The starting design is a 119-residue nanobody that sits against a helix and a neighbouring loop of its target, a type II toxin-antitoxin system toxin of the RelE/ParE family. All structures and binding changes described here are computed predictions, not laboratory measurements.

Target sequence: MDRIKIYKPPDGPAQTAEFIEGLEPKLRDKVIRQILYLSRMSPAELREPHYKHFSIEKYQSLYELRERGRVVVRIIFTPCPNGDYLLLHAFVKRQKRDTEKALEHSLRLLASLWDHPEYAVEYIVKEENRK

Starting binder sequence: QVQLVESGGGLVQAGGSLRLSCAASGSVSNIWSMGWYRQAPGKQRELVAAIAWFGEKRYADSVKGRFTISRDNAKNTVYLQMNSLKPGDTAVYYCNLVLNGNNGLTDYWGQGTQVTVSS

The two are predicted to dock like this:
């Protein structure tokens, strides 16, 4: 998907991609469509209800994509200098603490990119899952 | 063509302060990070401080609490505020720019600026 990167560590899968593919089909399609809209937007165009920018200084590089169906889905992402967006971590939000934990985890993933920029890979949507 | 222009080095007494400045110019796009390394005679170049495009800062343990890195993205300029300087901080300080291009990360280096801390 143009302008969309995803975090993939060497010892494991792209967590966000596997999370999205594991959603029930209707919610998965909504999430993928919202990521496609993201690929066409600048950071200044990102607004509620589907996008949030975190204003606290510690998290100000982080944004949240929001969707819902049978569960409440959140994806933490960051804009890259080249205009791409990097998807970092996806989760089901059940409690307020879930967001803070995801933000802290996402900062650790970003920190790994200092030495391992290759962990940011192209996001590929599989066609067989679009039925 | 990338050019890095460093300034702010010099001679200072122990306990003093200096502010280093580094401006990047030329074909500067897709900045991954900017920062400062230092090299004392007979030693390897070591990281002092760096700041990533997403705002995260890194410091060597020996300078934490004394040095502060900051940047001005509009000017592609990085600053190093050095407080409570010690003779052990004496070194040539090099500006580092990392760009993320199609061939991966590329490092660019300034010519270096001497910092000398007298006891």
């Amino acid at each position: 998907m143009d302008r969309i990167k995803i975090y993939k560590p060497p010892d494991g899968p792209a967590q966000t991609a596997e999370f999205i593919e594991g959603l029930e089909p209707k919610l998965r399609d909504k999430v993928i469509r919202q990521i496609l809209y993201l690929s066409r937007m600048s950071p200044a165009e990102l607004r509620e209800p589907h996008y949030k920018h975190f204003s606290i200084e510690k998290y100000q590089s982080l944004y949240e994509l929001r969707e819902r169906g049978r569960v409440v889905v959140r994806i933490i992402f960051t804009p890259c200098p080249n205009g791409d967006y990097l998807l970092l971590h996806a989760f089901v939000k059940r409690q307020k603490r879930d967001t803070e934990k995801a933000l802290e985890h996402s900062l650790r993933l970003l920190a790994s990119l200092w030495d391992h920029p290759e962990y940011a890979v192209e996001y590929i949507v599989k066609e067989e899952n679009r039925k | 063509q990338v050019q890095l222009v460093e300034s702010g080095g010099g001679l200072v007494q122990a306990g003093g302060s200096l502010r280093l400045s580094c401006a990047a110019s030329g074909s500067v796009s897709n900045i991954w990070s900017m920062g400062w390394y230092r090299q004392a005679p007979g030693k390897q170049r070591e990281l002092v401080a760096a700041i990533a495009w997403f705002g995260e800062k890194r410091y060597a343990d020996s300078v934490k609490g004394r040095f502060t890195i900051s940047r001005d993205n509009a000017k592609n300029t990085v600053y190093l505020q050095m407080n409570s300087l010690k003779p052990g901080d004496t070194a040539v300080y090099y500006c580092n720019l990392v760009l993320n291009g199609n061939n991966g990360l590329t490092d660019y280096w300034g010519q270096g600026t001497q910092v000398t801390v007298s006891s």

Residues are numbered sequentially along each chain, not by an antibody scheme. The binder surrounds the target's Trp114 with Ser33 from CDR1 and Ala50, Ala52, Phe54 and Arg58 from CDR2, and Arg58 also forms a salt bridge with the target's Asp115. Binder residues Trp32 and Leu105 rest on the target's Pro117, while the binder's Asn30 and Trp53 meet the target between Cys80 and Asn82. Each mutant is made from the current lead, which at first is this starting binder.

With isoleucine 51 to glutamate, alanine 52 to valine and glutamate 56 to leucine, does the binder become less sticky toward the target? Yes, it is predicted to be less sticky. In the current lead, Ala52 lies against the target's Trp114, Ile51 grazes it, and Glu56 meets the target's Ala111. The mutant cannot be placed with confidence. A branched valine may crowd the tryptophan, or a charge at position 51 may unsettle CDR2, but these effects cannot be separated.

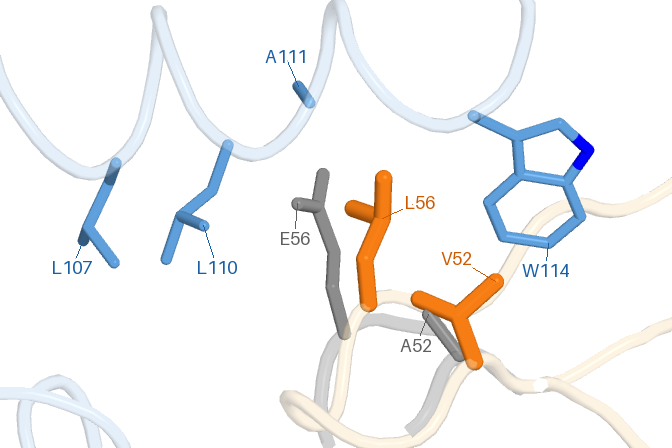
Glutamate 56 to leucine and alanine 52 to valine, with old side chains gray, new ones orange, and target residues Leu107, Leu110, Ala111 and Trp114 blue. Each close-up shows one of several predicted models, with close polar atoms joined by dashes; the discussion ignores those that don't recur across predictions.

Is the mutant with asparagine 30 to glutamine, tryptophan 32 to valine and alanine 50 to phenylalanine an improvement over the current lead? No, it is a large step backward in predicted binding. Originally, Asn30 touches the target's Asn82, Ala50 touches its Trp114, and Trp32 covers its Leu113 and Pro117 while hydrogen bonding to the Leu113 backbone. No reliable pose emerges for the mutant. Valine cannot supply the indole's hydrogen bond or broad face, and phenylalanine may not fit where alanine does.

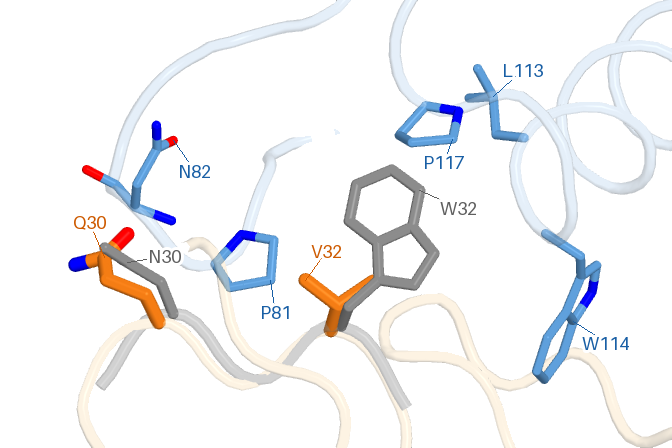
Asparagine 30 to glutamine and tryptophan 32 to valine, overlaid on the lead's pose near target Asn82, Leu113 and Pro117.

In what direction, if any, would serine 33 to threonine move binding? In neither; predicted binding stays about where it is. Threonine keeps a hydroxyl and leans on the target's Trp114 just as serine does. The binder's Trp53 and Phe54 gain contacts with the target's Leu110 and Ala111 respectively, without evident benefit, and the lead keeps serine.

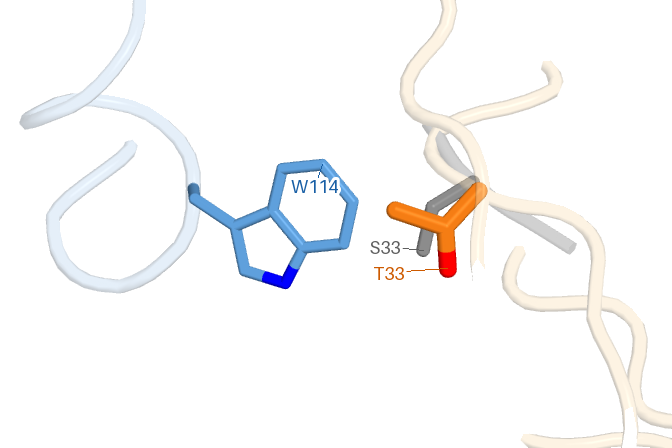
Serine 33 to threonine, beside target Trp114.

Is the phenylalanine 54 to leucine mutant a poorer binder than the current lead? Yes, it is predicted to be far poorer. The binder's Phe54 lies against the target's Leu110 and Trp114, and its backbone hydrogen bonds to the target's Ser61. With leucine, the binder's placement becomes uncertain. Since leucine is also hydrophobic, this spot probably depends on the size and flat shape of the ring.

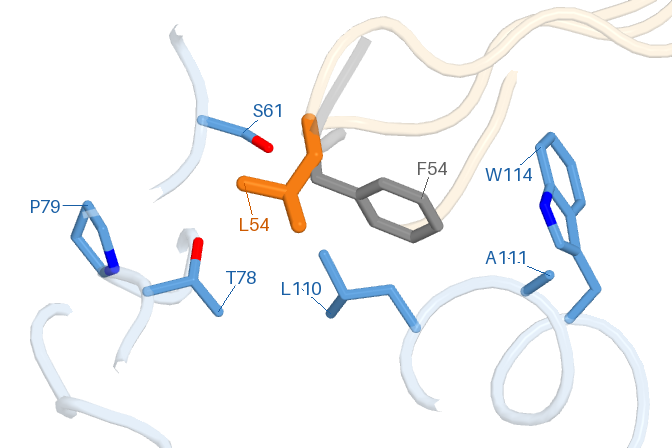
Phenylalanine 54 to leucine, overlaid on the lead's pose near target Ser61, Leu110 and Trp114.

Does the mutant with serine 33 to glycine, arginine 58 to glycine and leucine 105 to valine lose affinity? Yes, much of the predicted affinity is lost. The glycines remove side chains that flank the target's Trp114, along with the salt bridge to its Asp115, and valine has less reach toward its Pro117. The new contacts cannot be modelled reliably, and any of these losses could contribute.

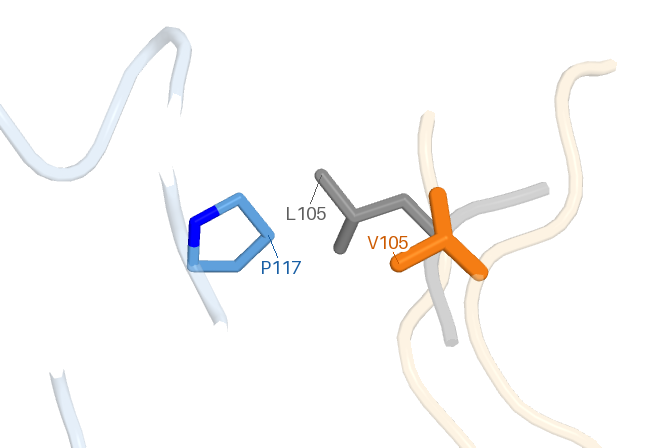
Leucine 105 to valine, overlaid on the lead's pose beside target Pro117.

Could tryptophan 53 to phenylalanine cost the binder some of its grip? Yes, the modelled grip loosens. The binder's Trp53 rests on the target's Cys80 and Pro81, whereas the mutant has no well-defined pose. Aromatic faces pair well with proline rings, and the smaller phenyl group may cover too little of this patch.

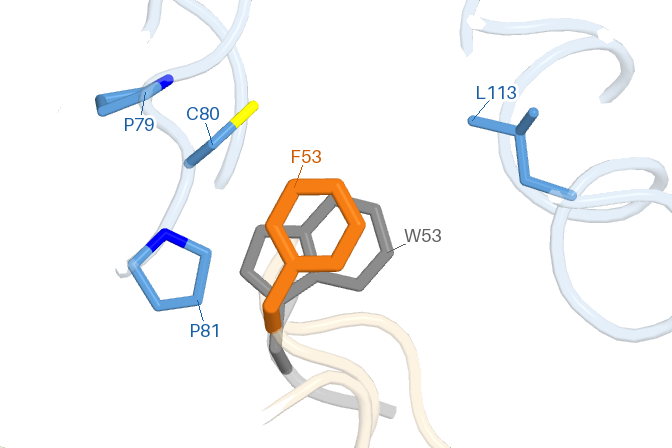
Tryptophan 53 to phenylalanine, with target Pro79, Cys80, Pro81 and Leu113.

With isoleucine 51 to phenylalanine, alanine 52 to leucine and leucine 105 to lysine, does the binder become less sticky? Yes, it is expected to stick less well. In the lead, positions 51 and 52 border the target's Trp114, and Leu105 makes a nonpolar contact with the target's Pro117. Where the mutant sits is unclear. Added bulk near the tryptophan and a charge beside the proline are both plausible causes.

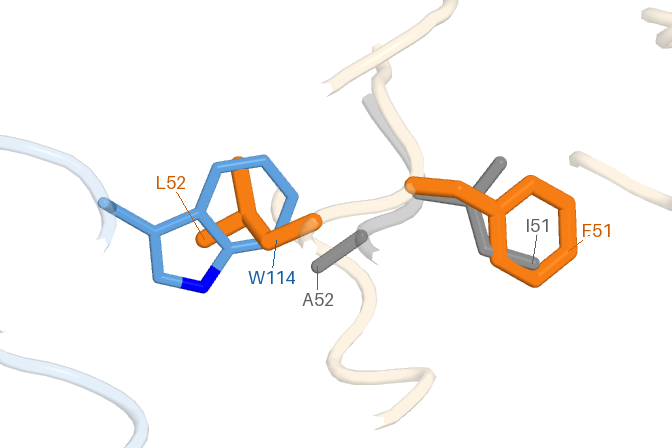
Alanine 52 to leucine and isoleucine 51 to phenylalanine, overlaid on the lead's pose beside target Trp114.

Do isoleucine 31 to leucine, phenylalanine 54 to tyrosine and arginine 58 to isoleucine together improve on the current lead? No, computed binding takes a large step backward. The binder's Ile31 only brushes the target's Pro81, but its Phe54 and Arg58 both press on the target's Trp114. The mutant, whose pose is uncertain, adds a hydroxyl to a nonpolar contact and gives up the charge that pairs with the target's Asp115. Either could be costly.

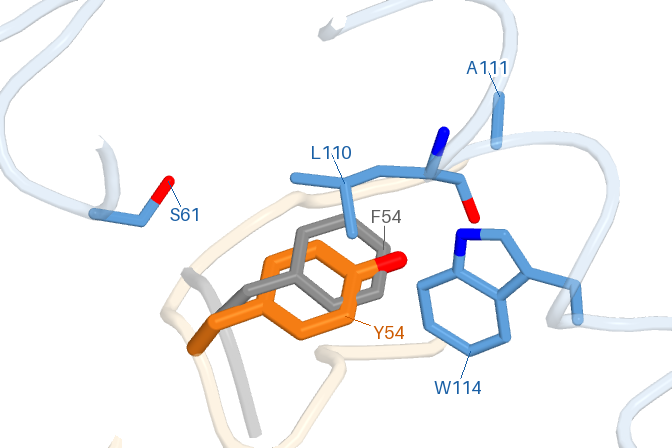
Phenylalanine 54 to tyrosine, overlaid on the lead's pose near target Ser61, Leu110 and Trp114.

Which way, if any, would serine 33 to glutamate move binding? Sharply downward, in the prediction. The small serine fits against the target's Trp114, and with glutamate no dependable pose is found. Given that threonine is tolerated, the likely trouble is glutamate's length, the cost of burying its charge, or both.

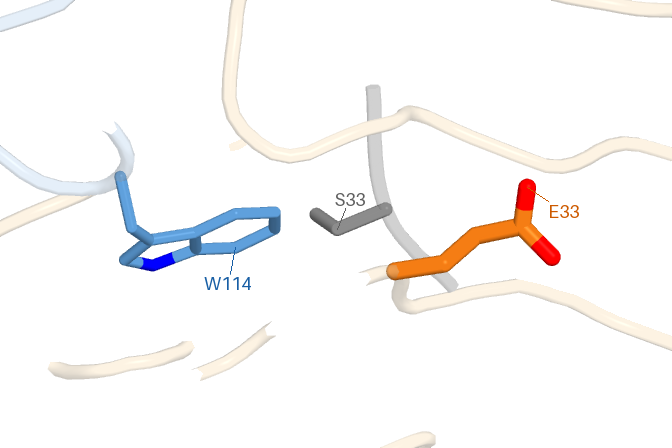
Serine 33 to glutamate, beside target Trp114.

Is the mutant with isoleucine 31 to methionine, serine 33 to glycine and isoleucine 51 to phenylalanine a poorer binder? Yes, it is modelled as a much poorer one. The lead's Ile31 and Ile51 only skim the target's Pro81 and Trp114 respectively, while its Ser33 meets that tryptophan directly. The new contacts are unresolved. Glycine may leave a gap and loosen CDR1, though the other substitutions could also distort the loops.

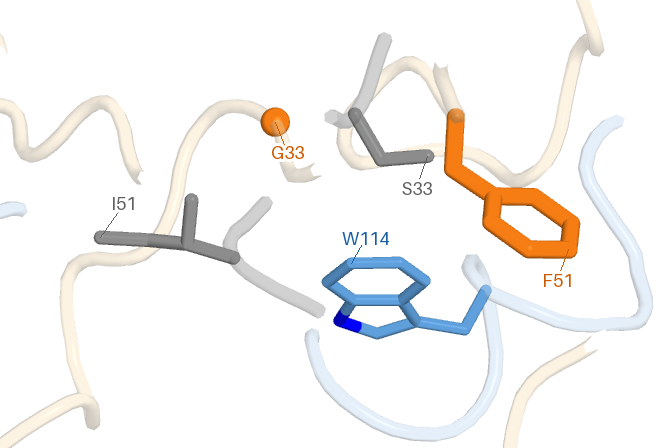
Serine 33 to glycine and isoleucine 51 to phenylalanine, beside target Trp114.

Does the isoleucine 51 to arginine mutant lose affinity? Yes, predicted affinity falls. The binder's Ile51 hardly reaches the target's Trp114 and the mutant has no trustworthy pose, so contacts do not explain the result. In nanobodies this isoleucine usually faces inward, and a charged replacement may disturb the support beneath CDR2.

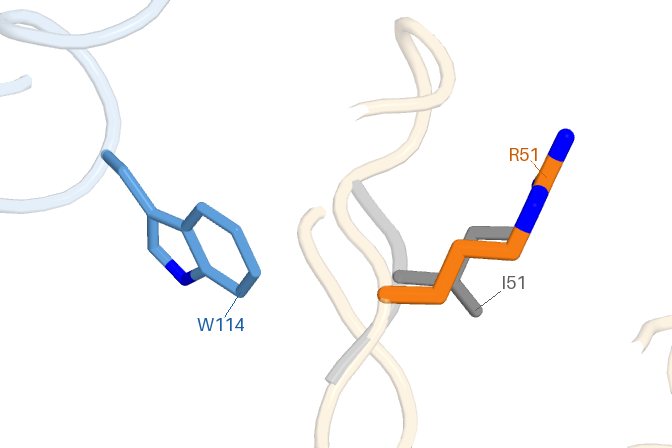
Isoleucine 51 to arginine, beside target Trp114.

Could serine 33 to aspartate, isoleucine 51 to arginine and arginine 58 to asparagine cost the binder some grip? Yes, the predicted grip loosens greatly. Aspartate brings a charge to where serine meets the target's Trp114, and asparagine cannot replace the salt bridge to its Asp115. The mutant's position is doubtful. The loss exceeds that from Arg51 alone in the binder, suggesting that at least one of the other substitutions adds to it.

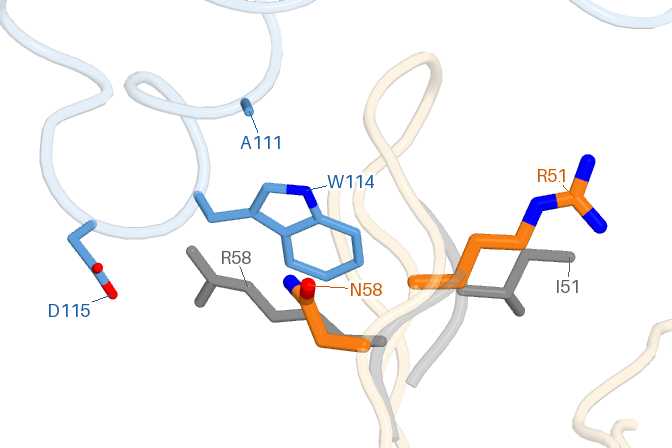
Isoleucine 51 to arginine and arginine 58 to asparagine, overlaid on the lead's pose near target Ala111, Trp114 and Asp115.

With serine 33 to glycine, arginine 58 to leucine and leucine 105 to proline, does the binder become less sticky? Yes, far less sticky, as computed. The original side chains contact the target's Trp114, Asp115 and Pro117, and no convincing arrangement replaces them. Leucine can mimic arginine's nonpolar stem but not its charge, while glycine and proline may reshape their loops. The blame cannot be assigned to any one of them.

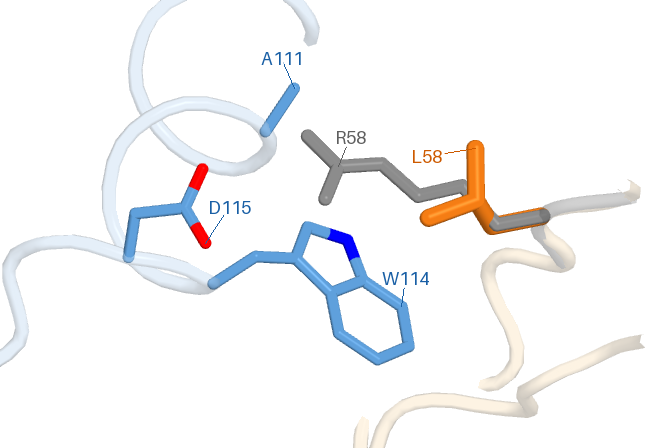
Arginine 58 to leucine, overlaid on the lead's pose near target Ala111, Trp114 and Asp115.

Is phenylalanine 54 to tyrosine, on its own, an improvement over the current lead? No, it is a major setback for predicted binding. One added hydroxyl turns a defined fit against the target's Leu110 and Trp114 into an uncertain pose. Taken with the leucine result, this suggests a snug site that suits a plain ring and lacks room or a partner for a polar tip.

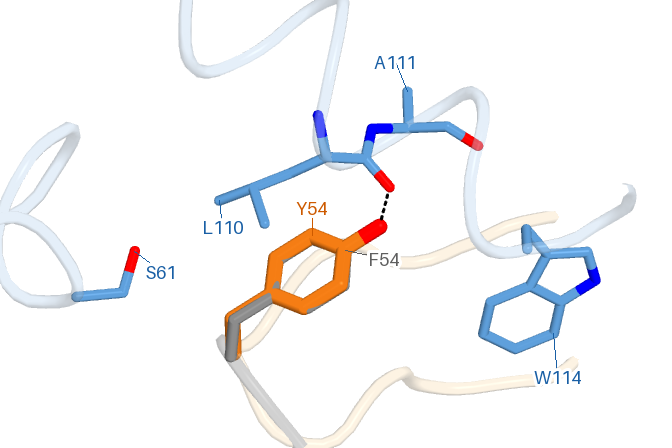
Phenylalanine 54 to tyrosine, with target Ser61, Leu110, Ala111 and Trp114.

In what direction, if any, would asparagine 30 to glycine, isoleucine 31 to leucine and asparagine 103 to aspartate move binding? Upward, by prediction, and all three pass into the new lead. Binder position 30 trades its contact with the target's Asn82 for a light touch on neighbouring Pro81, position 31 still grazes that proline, and position 103 has no steady partner before or after. These contacts do not explain the gain, although glycine may let CDR1 settle more comfortably.

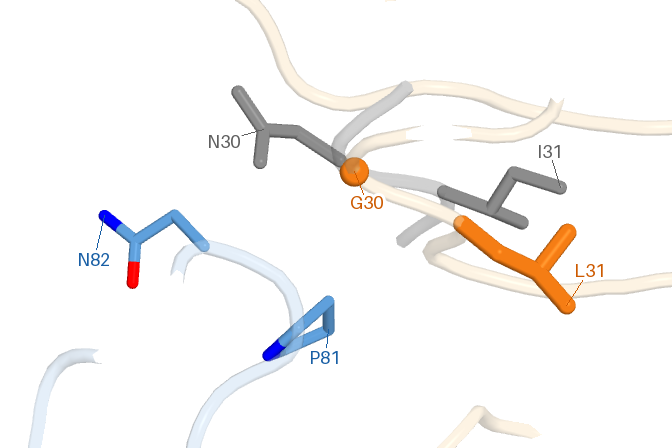
Asparagine 30 to glycine and isoleucine 31 to leucine, with target Pro81 and Asn82.

Is the alanine 52 to methionine mutant a poorer binder than the current lead? Yes, it is predicted to be poorer, so alanine stays. Methionine still touches the target's Trp114, but the binder's Phe54 loses contact with that ring, and its Trp53 loses contact with the target's Thr78. The longer side chain seems to displace its neighbours, which also fits the losses in mutants carrying valine or leucine here.

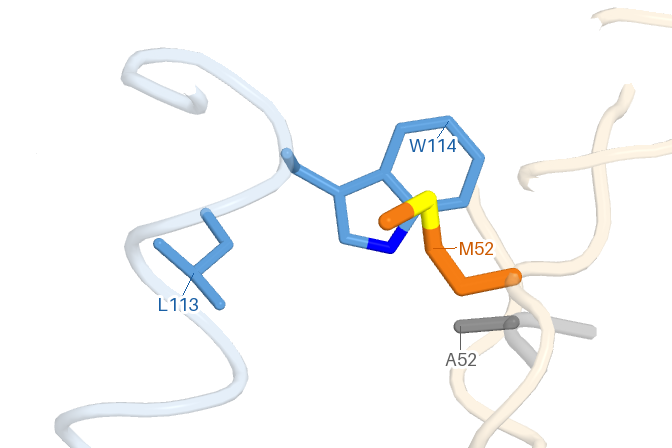
Alanine 52 to methionine, with target Leu113 and Trp114.

Does the glutamate 56 to methionine mutant lose affinity? No, it gains a great deal of predicted affinity and becomes the current lead. Both side chains lie against the target's Ala111 and Trp114, so the difference is probably chemical. A flexible, nonpolar methionine can cover this patch without the cost of stripping water from a carboxylate. The earlier leucine here came with two other substitutions, which may have masked any similar benefit.

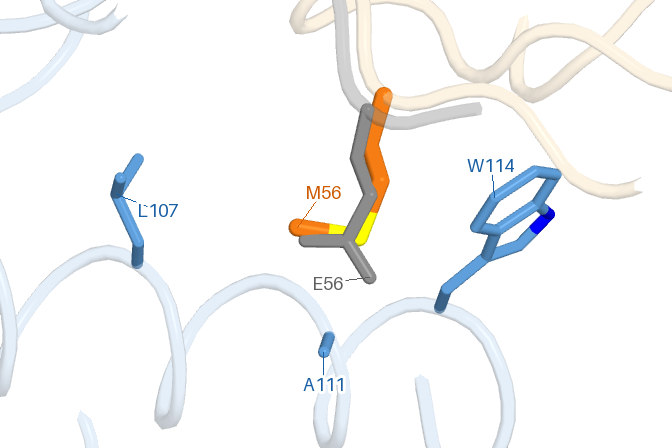
Glutamate 56 to methionine, with target Leu107, Ala111 and Trp114.

Could serine 29 to phenylalanine, leucine 31 to isoleucine and glycine 101 to proline cost the binder some grip? No, the modelled grip tightens, and all three are kept. Unlike serine, Phe29 rests on the target's Asn82, which the binder's Pro101 now also brushes, while the restored Ile31 still skims the target's Pro81. The binder's Trp32 gains contact with that proline, and its Asp103 forms a salt bridge with the target's Lys5 and a hydrogen bond with the target's Asn82. Proline may stiffen CDR3 in a helpful shape, but no single substitution can take the credit.

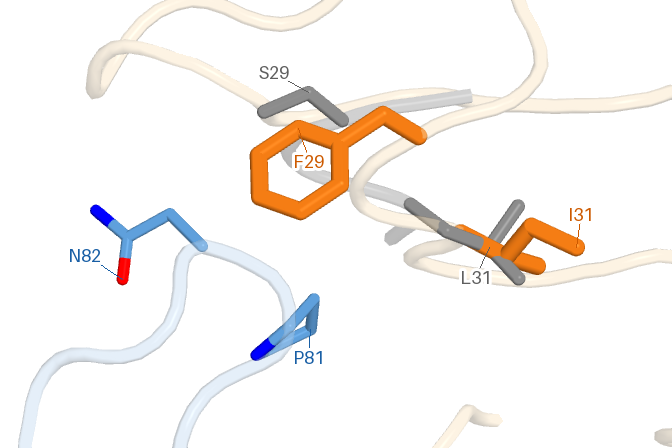
Serine 29 to phenylalanine and leucine 31 to isoleucine, with target Pro81 and Asn82.

This mutant is the best design overall, with a confidently modelled interface and far better predicted binding than the start. It differs from the starting binder by Phe29, Gly30, Met56, Pro101 and Asp103.

Final binder sequence: QVQLVESGGGLVQAGGSLRLSCAASGSVFGIWSMGWYRQAPGKQRELVAAIAWFGMKRYADSVKGRFTISRDNAKNTVYLQMNSLKPGDTAVYYCNLVLNPNDGLTDYWGQGTQVTVSS

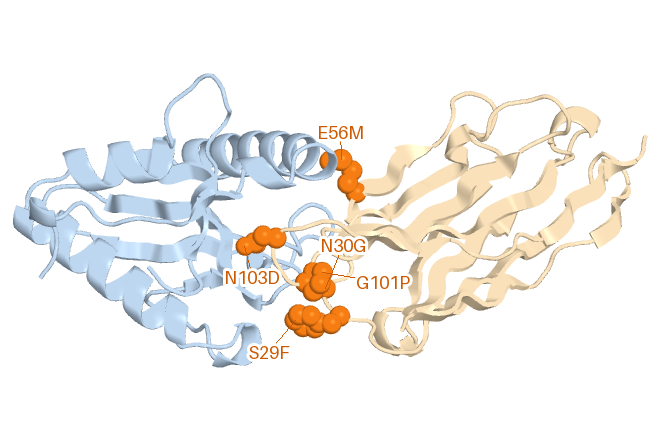
The whole final complex, with the target pale blue, the binder pale orange and side chains that differ from the start shown as orange spheres.

The predictions favor a binder that closely encloses the target's Trp114. That means small side chains at binder positions 33 (serine or threonine) and 52 (alanine), phenylalanine at 54, and nonpolar methionine at 56, the clearest single gain. They also favor a broad tryptophan at 53 against the target's Pro81. The binder's Trp32, Ala50, Leu105 and Arg58, with its salt bridge to the target's Asp115, look worth keeping, although they are only ever changed in combination. The same caution applies at the rim, where the binder's Phe29 and Asp103 engage the target's Asn82, and Asp103 pairs with the target's Lys5 despite lying near the like charge of the target's Asp84. The predictions argue against an acidic residue at binder position 33 or 56, a charge at 51, extra bulk at 52, and even conservative-looking replacements for the aromatic rings at 53 and 54.